Case study: a nanobody against the sulfur relay protein TusB/DsrH from Coprothermobacter

The target is the sulfur relay protein TusB/DsrH, whose relatives take part in passing sulfur along for the modification of transfer RNA. The surface covered here combines helix and loop. Leu37, Tyr38, Val40 and Ala41 offer a greasy helical patch, with Lys42 a positive charge at its edge. To one side lie Met14, Asn16, Ser17 and Phe20; to the other, Gly67, Tyr68 and Thr72.

Target sequence: MSLIMVKFSPNGKMLNSLLFDAAMDGDDLLLIQDGVLYAVAKPELVDELKERGVNVYACKDDLIARGYDPSTVNANVVDYEGIVDLIEKNPKIIS

The binder is a nanobody, a single antibody domain that makes contact mainly through three loops, CDR1 to CDR3. Its residues are numbered sequentially along the chain shown.

Starting binder sequence: EVQLVESGGGLVQPGGSLRLSCTTSTSISSIDLVGWYRQAPGKQRELVASIQSKGGTYYADSMKGRFTISRDNARNTVFLEMNNLTTEDTAVYYCNAILEESDPDLAEYWGQGTQVTVSS

Backbone model:
């Protein structure tokens, strides 16, 4: 069971595809920073991950900072304390 | 590379209306999300509205009911219809596009902005 953390890459590398492909049944996947825009721009990707058995989370503060109401995304919205809990409960972190 | 060109800004009296256009460069296979943002002098840039490729829309709470976002796929254009304008709507309005450049990596592009001034 792993925590997969997804954000935009500053260098434009294709690392996000490897992160999404690594997600398996029972894993937690957390969208942070510009990564929260995946939940807004591509809600179908969130649905696909959930169909795969992945627990998908999006950072509340990062959504609000970008102008989006957290209640409108199809991911579990977490604040900073929830992010710390995800990090603490997962023995392996992939980023 | 995606280029975004805004037009339709200008000077308008309070209570008036404007329609902003954001035209994308031709031959874009998909744009997942197009948004309008604005920045007034001395303020942070804020979302006004955005529209998904499949037609879903988002509006900032303060814009709801006065502004309408729409898209014309045949013209590669996203519109922002602004009604009942007040001086508080004075800002530079920016078009923003988010699209998948390299599956599944997203890229973000910004236009140069168009000035909207609401003054009597």
């Amino acid at each position: 069971m792993s925590l997969i953390m997804v954000k935009f890459s500053p260098n434009g590398k294709m690392l996000n595809s490897l992160l999404f492909d690594a997600a398996m049944d029972g894993d937690d996947l957390l969208l942070i920073q510009d990564g929260v825009l995946y939940a807004v721009a591509k809600p179908e990707l969130v649905d696909e991950l959930k169909e795969r058995g992945v627990n998908v989370y999006a950072c509340k503060d990062d959504l609000i900072a970008r102008g989006y109401d957290p209640s409108t995304v199809n991911a579990n919205v977490v604040d900073y304390e929830g992010i710390v809990d995800l990090i603490e409960k997962n023995p392996k972190i992939i980023s | 590379e995606v280029q975004l060109v805004e037009s339709g800004g200008g000077l308008v009296q309070p209570g008036g209306s404007l329609r902003l256009s954001c035209t994308t460069s031709t031959s874009i296979s998909s744009i997942d999300l197009v948004g309008w943002y604005r920045q007034a002098p001395g303020k942070q840039r804020e979302l006004v509205a955005s529209i998904q490729s499949k037609g879903g829309t988002y509006y900032a709470d303060s814009m709801k009911g006065r502004f309408t976002i729409s898209r014309d796929n045949a013209r590669n254009t996203v519109f922002l219809e602004m009604n009942n304008l007040t001086t508080e709507d004075t800002a530079v309005y920016y078009c923003n596009a988010i699209l998948e450049e390299s599956d599944p990596d997203l890229a973000e592009y910004w236009g140069q902005g168009t000035q909207v001034t609401v003054s009597s």

In the starting model, CDR1 places Leu33 on the target's Val40 and Ala41, and Asp32 beside Lys42. CDR2 reaches Tyr68 with Ser50 and Tyr58, while Gln52 bonds to the backbone of Val40. CDR3 supplies the rest, including Glu100, which forms a salt bridge with Lys42. Framework residue Leu47 rests against Gly67 and Tyr68.

Structures and outcomes alike are computed, not measured, and whether any of these designs binds in reality is unknown. Each step modifies the parent, the best design so far.

Step 1. The replacements are alanine in place of Asp32, threonine in place of Ser50 and threonine in place of Glu100. In the parent, Asp32 and Glu100 both form salt bridges with the target's Lys42, and Ser50 hydrogen-bonds to its Tyr68. With all three applied, binding to the target is presumably reduced, and the parent stays. The model gives no reliable placement for the new side chains. A likely factor is that two negative charges facing Lys42 disappear together, though the three effects cannot be separated.

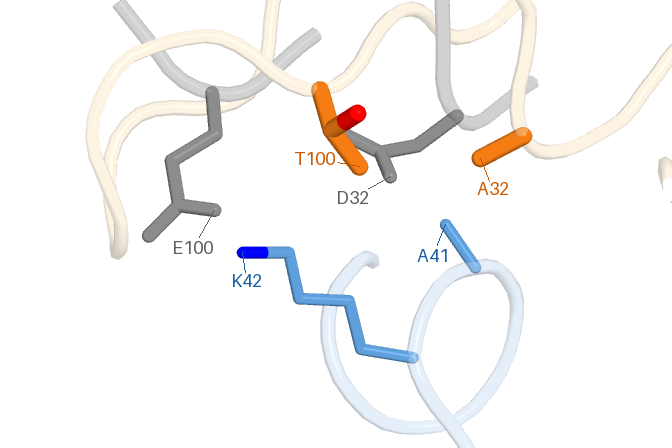
Alanine in place of Asp32 and threonine in place of Glu100, near target residues Ala41 and Lys42; old side chains are gray, new ones orange and the target's residues blue. The close-ups each come from a single predicted structure, whose polar contacts are dashed; some don't hold up in repeat predictions, and the text doesn't count them.

Step 2. Tyrosine comes in place of Asp32, asparagine in place of Ser50 and leucine in place of Tyr58. Asp32 pairs with the target's Lys42, Ser50 bonds to Tyr68, and Tyr58 lies against Tyr68 and Thr72. With these installed, the design is predicted to prove an inferior binder, so the parent is kept. No dependable pose shows what the newcomers touch. The set removes a charge and an aromatic ring at once, and either loss may contribute.

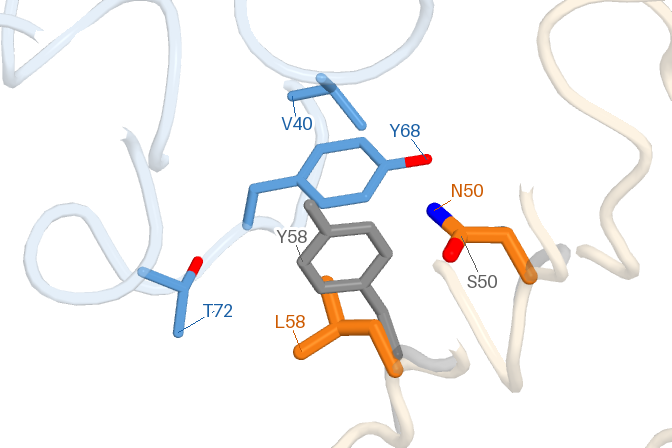
Leucine in place of Tyr58 and asparagine in place of Ser50, laid onto the earlier design's pose, with target residues Val40, Tyr68 and Thr72.

Step 3. Leucine stands in place of Ser50, asparagine in place of Asp103 and phenylalanine in place of Leu106. Ser50 bonds to the target's Tyr68; Asp103 only brushes Ser17; Leu106 sits against Phe8 and Tyr38, and its backbone bonds to Tyr38. Following these replacements, the complex with the target is predicted to be far less stable, and the parent is unchanged. The new contacts cannot be read with confidence. One plain possibility is that leucine at position 50 cannot make the side-chain hydrogen bond that serine makes.

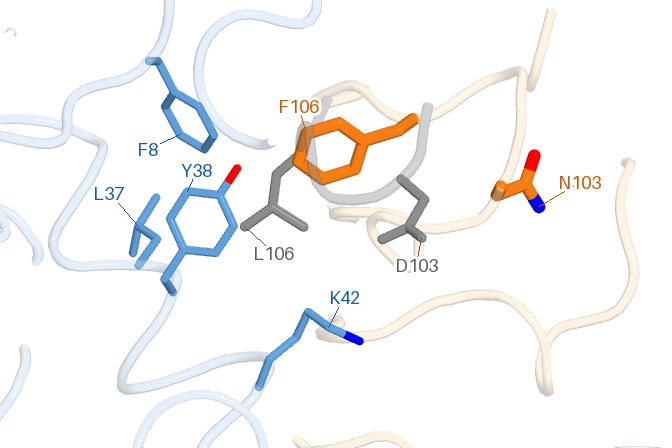
Phenylalanine in place of Leu106 and asparagine in place of Asp103, laid onto the earlier design's pose, with target residues Phe8, Leu37, Tyr38 and Lys42.

Step 4. A single replacement puts tryptophan in place of Glu101, a CDR3 residue with no steady contact on the target. Should the binder carry it, its affinity for the target is expected to fall sharply; the parent remains. The modelled pose is too uncertain to interpret, and since the old residue touches little, the contacts do not explain the size of the drop.

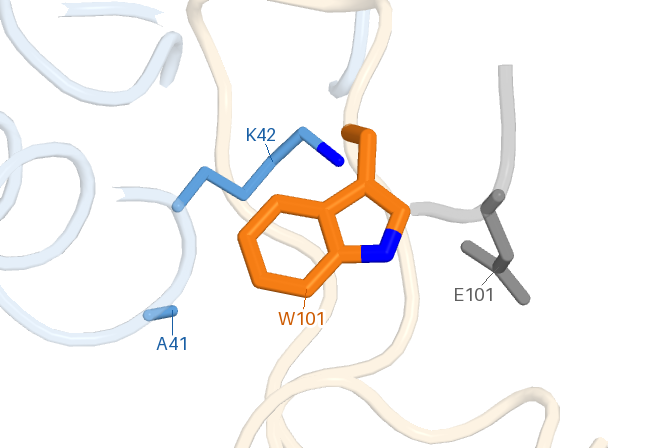
Tryptophan in place of Glu101, laid onto the earlier design's pose, with target residues Ala41 and Lys42.

Step 5. Proline comes in place of Leu33, tyrosine in place of Asp105 and tyrosine in place of Leu106. Leu33 covers the target's Val40 and Ala41. Asp105 bonds through its side chain to Asn16 and to the backbone of Met14 and Asn16, and Leu106 lies on Phe8 and Tyr38. With the three applied, binding is presumably much reduced, and the parent is retained. The model does not settle on a pose. Tyrosine is far bulkier than aspartate and carries no charge, so the bonds of Asp105 are probably hard to replace, but the trio hides each share.

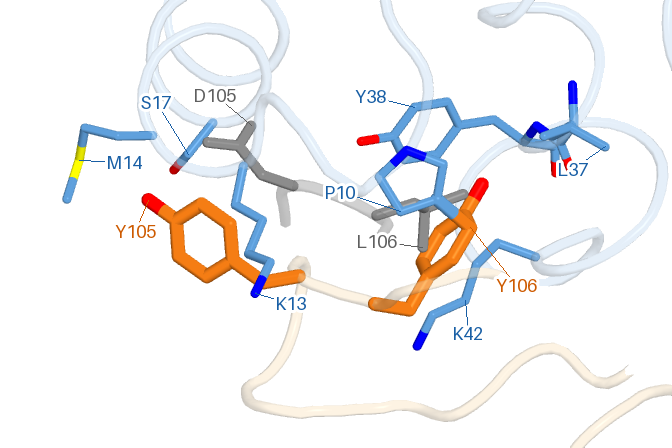
Tyrosine in place of Leu106 and tyrosine in place of Asp105, with target residues Pro10, Lys13, Met14, Ser17, Leu37, Tyr38 and Lys42.

Step 6. Methionine takes the place of Leu33, and tryptophan that of Leu106. Both leucines are greasy contacts, the first on the target's Val40 and Ala41, the second on Phe8 and Tyr38. With this pair installed, the design is predicted to prove a far inferior binder, and the parent carries on. Its contacts cannot be assigned securely. Tryptophan is much larger than leucine and may not fit the same space, although methionine could share the blame.

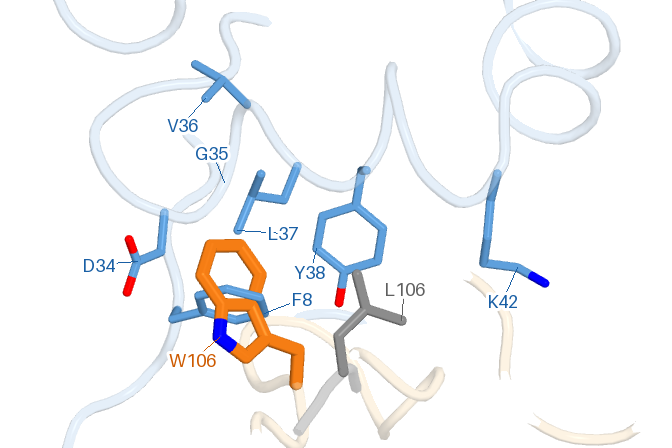
Tryptophan in place of Leu106, laid onto the earlier design's pose, with target residues Phe8, Asp34, Gly35, Val36, Leu37, Tyr38 and Lys42.

Step 7. Tryptophan alone comes in place of Tyr58, which rests on the target's Tyr68 and Thr72. Following this replacement, the complex is predicted to be less stable, and the parent holds its position. The new side chain has no well-defined place in the model. Tryptophan keeps an aromatic character but is bulkier and lacks tyrosine's hydroxyl, which may be why it is a poor substitute.

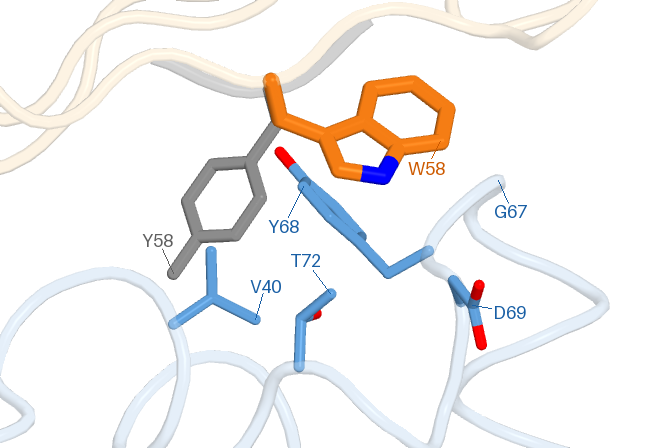
Tryptophan in place of Tyr58, laid onto the earlier design's pose, with target residues Val40, Gly67, Tyr68, Asp69 and Thr72.

Step 8. Arginine comes in place of Glu108, a CDR3 residue whose negative charge sits close to the target's Asp34, also negative. Should the binder carry arginine here, its affinity is expected to fall steeply, and the parent is not replaced. The pose is not firm enough to list new contacts. Charge at Asp34 alone would argue for arginine, so the known contacts leave this result unexplained.

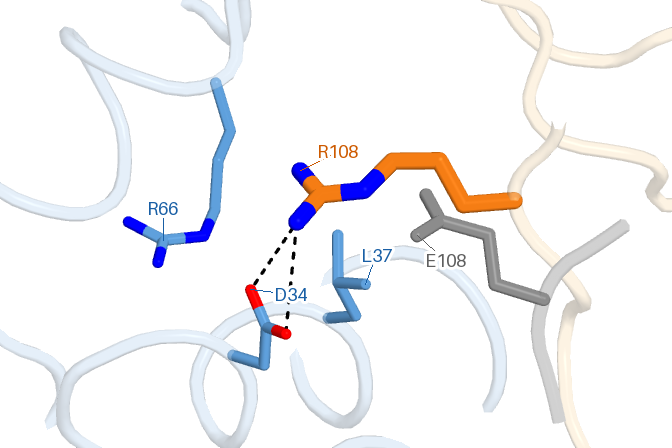
Arginine in place of Glu108, with target residues Asp34, Leu37 and Arg66.

Step 9. Asparagine comes in place of Pro104, which lies on the target's Ser17 and Phe20 while its backbone bonds to Tyr38. With asparagine applied, binding is presumably enhanced, and this design becomes the parent. Asn104 touches Phe20 and Leu45 and keeps the backbone bond to Tyr38. Elsewhere, Asp32 now has the target's like-charged Glu44 nearby. The contacts shift only modestly and do not fully account for the gain.

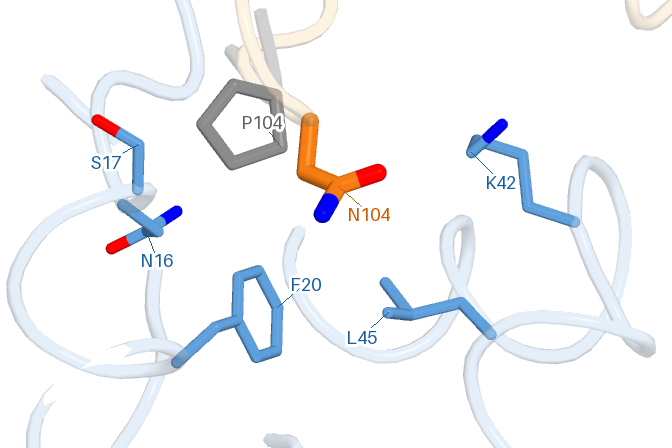
Asparagine in place of Pro104, with target residues Asn16, Ser17, Phe20, Lys42 and Leu45.

Step 10. Leucine comes in place of Asp32, which in the new parent lies against the target's Ala41 and Lys42 with its charge near that of Glu44. With leucine installed, the design is predicted to prove a superior binder, and it becomes the parent. Leu32 keeps the contacts with Ala41 and Lys42. Around it, Asp103 gains a salt bridge with Lys42, and Ile98 moves from Leu37 to Ala41. Removing a negative charge from the vicinity of Glu44 is a plausible reason.

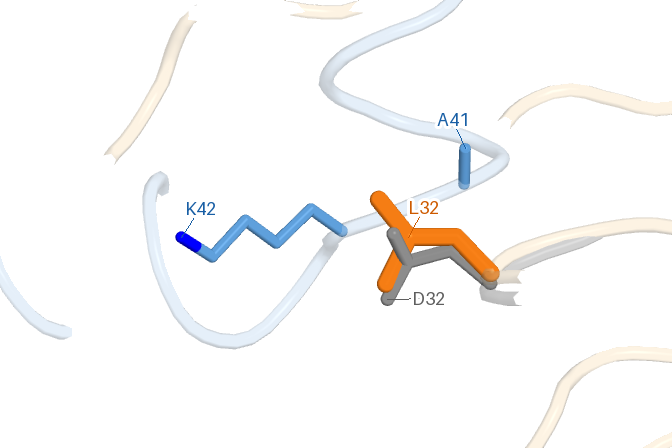
Leucine in place of Asp32, with target residues Ala41 and Lys42.

Step 11. Tyrosine comes in place of Glu100, which both touches the target's Lys42 and forms a salt bridge with it. Following this replacement, the complex is predicted to be far less stable, and the parent stands. No credible pose emerges for Tyr100. Tyrosine has no negative charge to offer Lys42, which probably matters here.

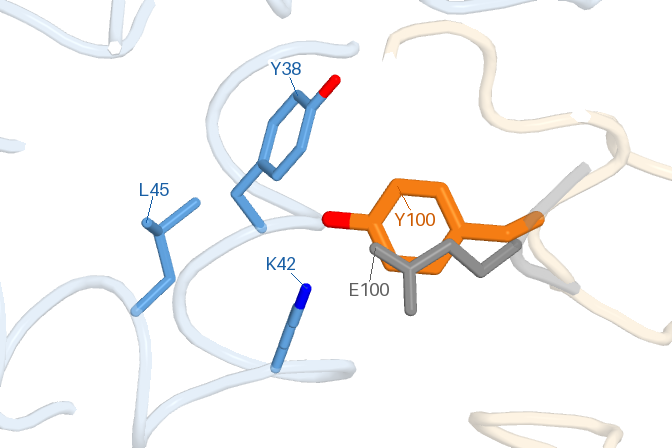
Tyrosine in place of Glu100, laid onto the earlier design's pose, with target residues Tyr38, Lys42 and Leu45.

Step 12. Aspartate comes in place of Tyr58 and methionine in place of Ala107. Tyr58 now contacts the target's Tyr68, Asp69 and Thr72, and its side chain bonds to the backbone of Asp69; Ala107 lies on Lys13. Should the binder carry both, its affinity is expected to fall, and the parent stays in place. Asp58 touches only Tyr68, while Met107 still meets Lys13. The bond from Ser50 to Tyr68 and a salt bridge from Glu101 to Lys13 are also lost. Aspartate is smaller than tyrosine and has no ring, which fits the thinner contact.

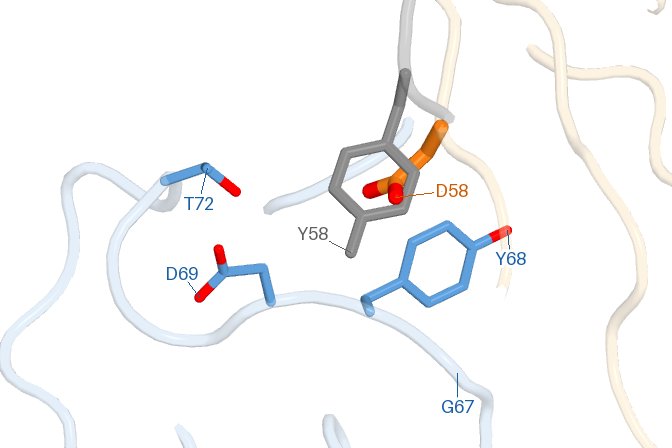
Aspartate in place of Tyr58, with target residues Gly67, Tyr68, Asp69 and Thr72.

Step 13. Leucine alone comes in place of Tyr58, whose contacts are those just described. With leucine applied, binding is presumably reduced, and the parent does not change. Leu58 still rests on the target's Tyr68 but loses Asp69 and Thr72, and Ser50 again loses its bond to Tyr68. Leucine is greasy but cannot form a side-chain hydrogen bond, a likely reason that it falls short.

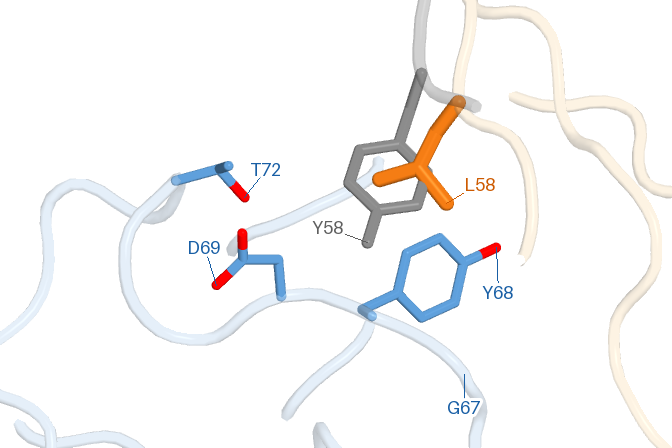
Leucine in place of Tyr58, with target residues Gly67, Tyr68, Asp69 and Thr72.

Step 14. Tryptophan comes in place of Glu101 and isoleucine in place of Leu106. Glu101 forms a salt bridge with the target's Lys13; Leu106 lies on Met14 and Tyr38 and shares a backbone bond with Met14. With both installed, the design is predicted to prove a superior binder, and both pass into the new parent. Trp101 settles on Leu15, and Ile106 stays on Tyr38, now with a backbone bond to it. Greasy contact with Leu15 may compensate for the lost salt bridge. Tryptophan at 101 fared badly in step 4, but the parent has changed since and isoleucine accompanies it, so the cause of the reversal is open.

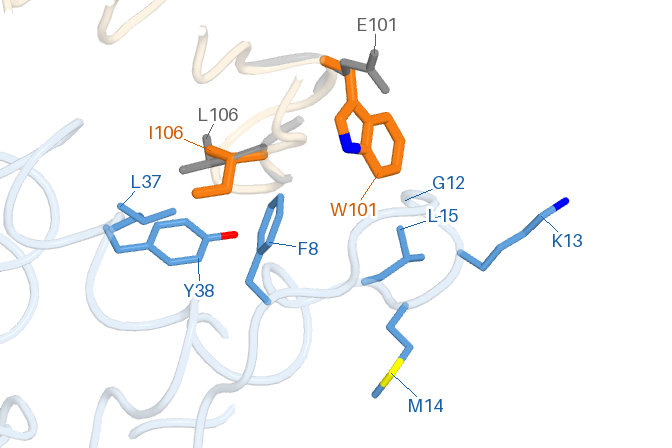
Isoleucine in place of Leu106 and tryptophan in place of Glu101, with target residues Phe8, Gly12, Lys13, Met14, Leu15, Leu37 and Tyr38.

Step 15. Serine comes in place of Glu100, the salt-bridge partner of the target's Lys42. Following this replacement, the complex is predicted to be far less stable, and the parent is kept. Ser100 makes only marginal contact with Lys42, and two other salt bridges vanish, from Asp103 to Lys42 and from Lys54 to Glu44. Serine is short and uncharged, so it probably cannot hold Lys42 as glutamate does.

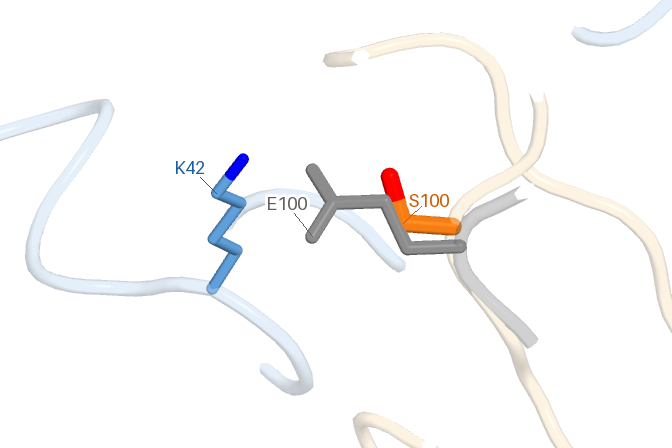
Serine in place of Glu100, with target residue Lys42.

Step 16. Lysine comes in place of Asp103, which forms a salt bridge with the target's Lys42. Should the binder carry lysine, its affinity is expected to hold roughly steady, and the parent is retained. Lys103 merely grazes Ser17. The salt bridge from Asp103 therefore seems dispensable, perhaps because Glu100 already answers the charge of Lys42.

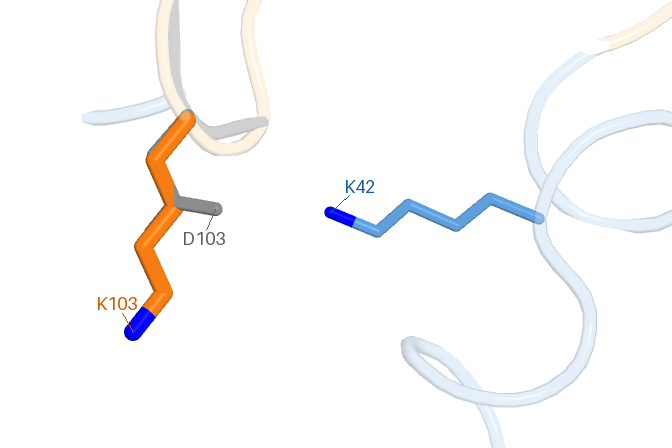
Lysine in place of Asp103, with target residue Lys42.

Step 17. Glutamine comes in place of Ser53, valine in place of Ile98 and, once more, lysine in place of Asp103. Ser53 has no steady contact, Ile98 lies on the target's Ala41, and Asp103 pairs with Lys42. With the three applied, binding is presumably enhanced, and all three enter the new parent. Gln53 still makes no steady contact, Val98 stays on Ala41, and Lys103 barely reaches Ser17. Glu108 gains a salt bridge with Arg66, while Lys54 loses its own with Glu44. Lysine alone changed little in step 16, so the gain probably involves the other two replacements, but their shares are unresolved.

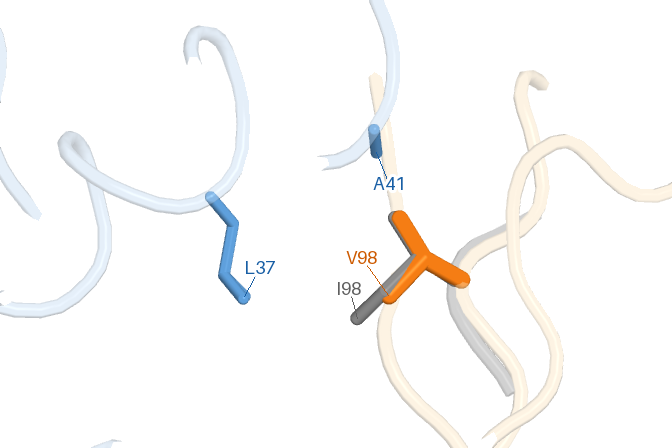
Valine in place of Ile98, with target residues Leu37 and Ala41.

Step 18. Arginine comes in place of Leu32, which lies on the target's Ala41 and Lys42. With arginine installed, the design is predicted to prove an inferior binder, and the parent is unchanged. Arg32 keeps both contacts and adds a salt bridge with Glu44, but its positive charge also sits close to that of Lys42. That repulsion may outweigh the new pairing.

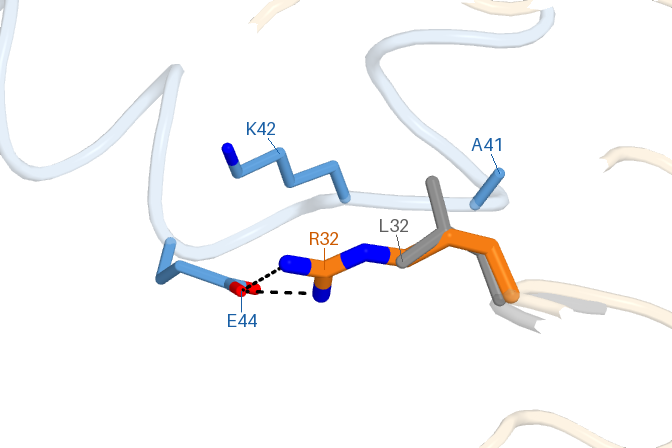
Arginine in place of Leu32, with target residues Ala41, Lys42 and Glu44.

The best design overall is therefore the parent from step 17, predicted to be a far stronger binder than the starting one. It carries Leu32, Gln53, Val98, Trp101, Lys103, Asn104 and Ile106.

Best binder sequence: EVQLVESGGGLVQPGGSLRLSCTTSTSISSILLVGWYRQAPGKQRELVASIQQKGGTYYADSMKGRFTISRDNARNTVFLEMNNLTTEDTAVYYCNAVLEWSKNDIAEYWGQGTQVTVSS

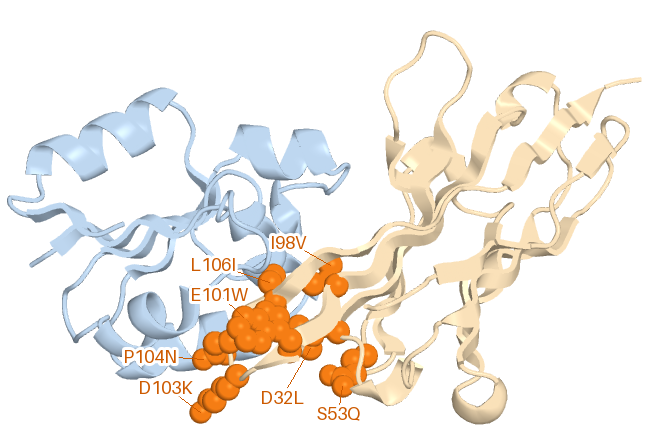
The whole final complex, with the target pale blue, the binder pale orange and the side chains that differ from the start shown as orange spheres.

What this target wants from a binder, as far as the predictions go, begins at Lys42. They favor glutamate at position 100: tyrosine and serine there each cost a great deal, and threonine belonged to a losing set. A second acid at position 103 appears optional.

Beside Lys42, the predictions favor a greasy, uncharged side chain at position 32. Leucine suits the space between Lys42 and Glu44, where aspartate sits near one like charge and arginine near the other. Ala41 also receives Leu33 and Val98. Proline and methionine at 33 appeared only in losing combinations, so the case for leucine there is suggestive.

At the Tyr68 end, they favor tyrosine at position 58, which joins an aromatic ring to a hydrogen bond with the backbone of Asp69. Tryptophan and leucine each did worse alone, and aspartate did worse in company. Ser50 and Gln52 add polar bonds, and Leu47 adds greasy contact; replacements of Ser50 lost only in combinations, and the other two were never varied.

In the rest of CDR3, the predictions favor asparagine at 104 and aspartate at 105, where the latter bonds to the Asn16 and Ser17 region; the evidence at 105 is a single combined step. Position 106 seems to prefer a branched, greasy side chain, since isoleucine was in a winning pair and phenylalanine, tyrosine and tryptophan were all in losing sets. Tryptophan at 101 depends on its surroundings. Glutamate at 108 is worth keeping, with Arg66 as its partner in the best model.

What to avoid, on these predictions, is losing the negative charge at 100, placing any charge at 32, trimming or swapping the tyrosine at 58, and putting a bulky aromatic ring at 106.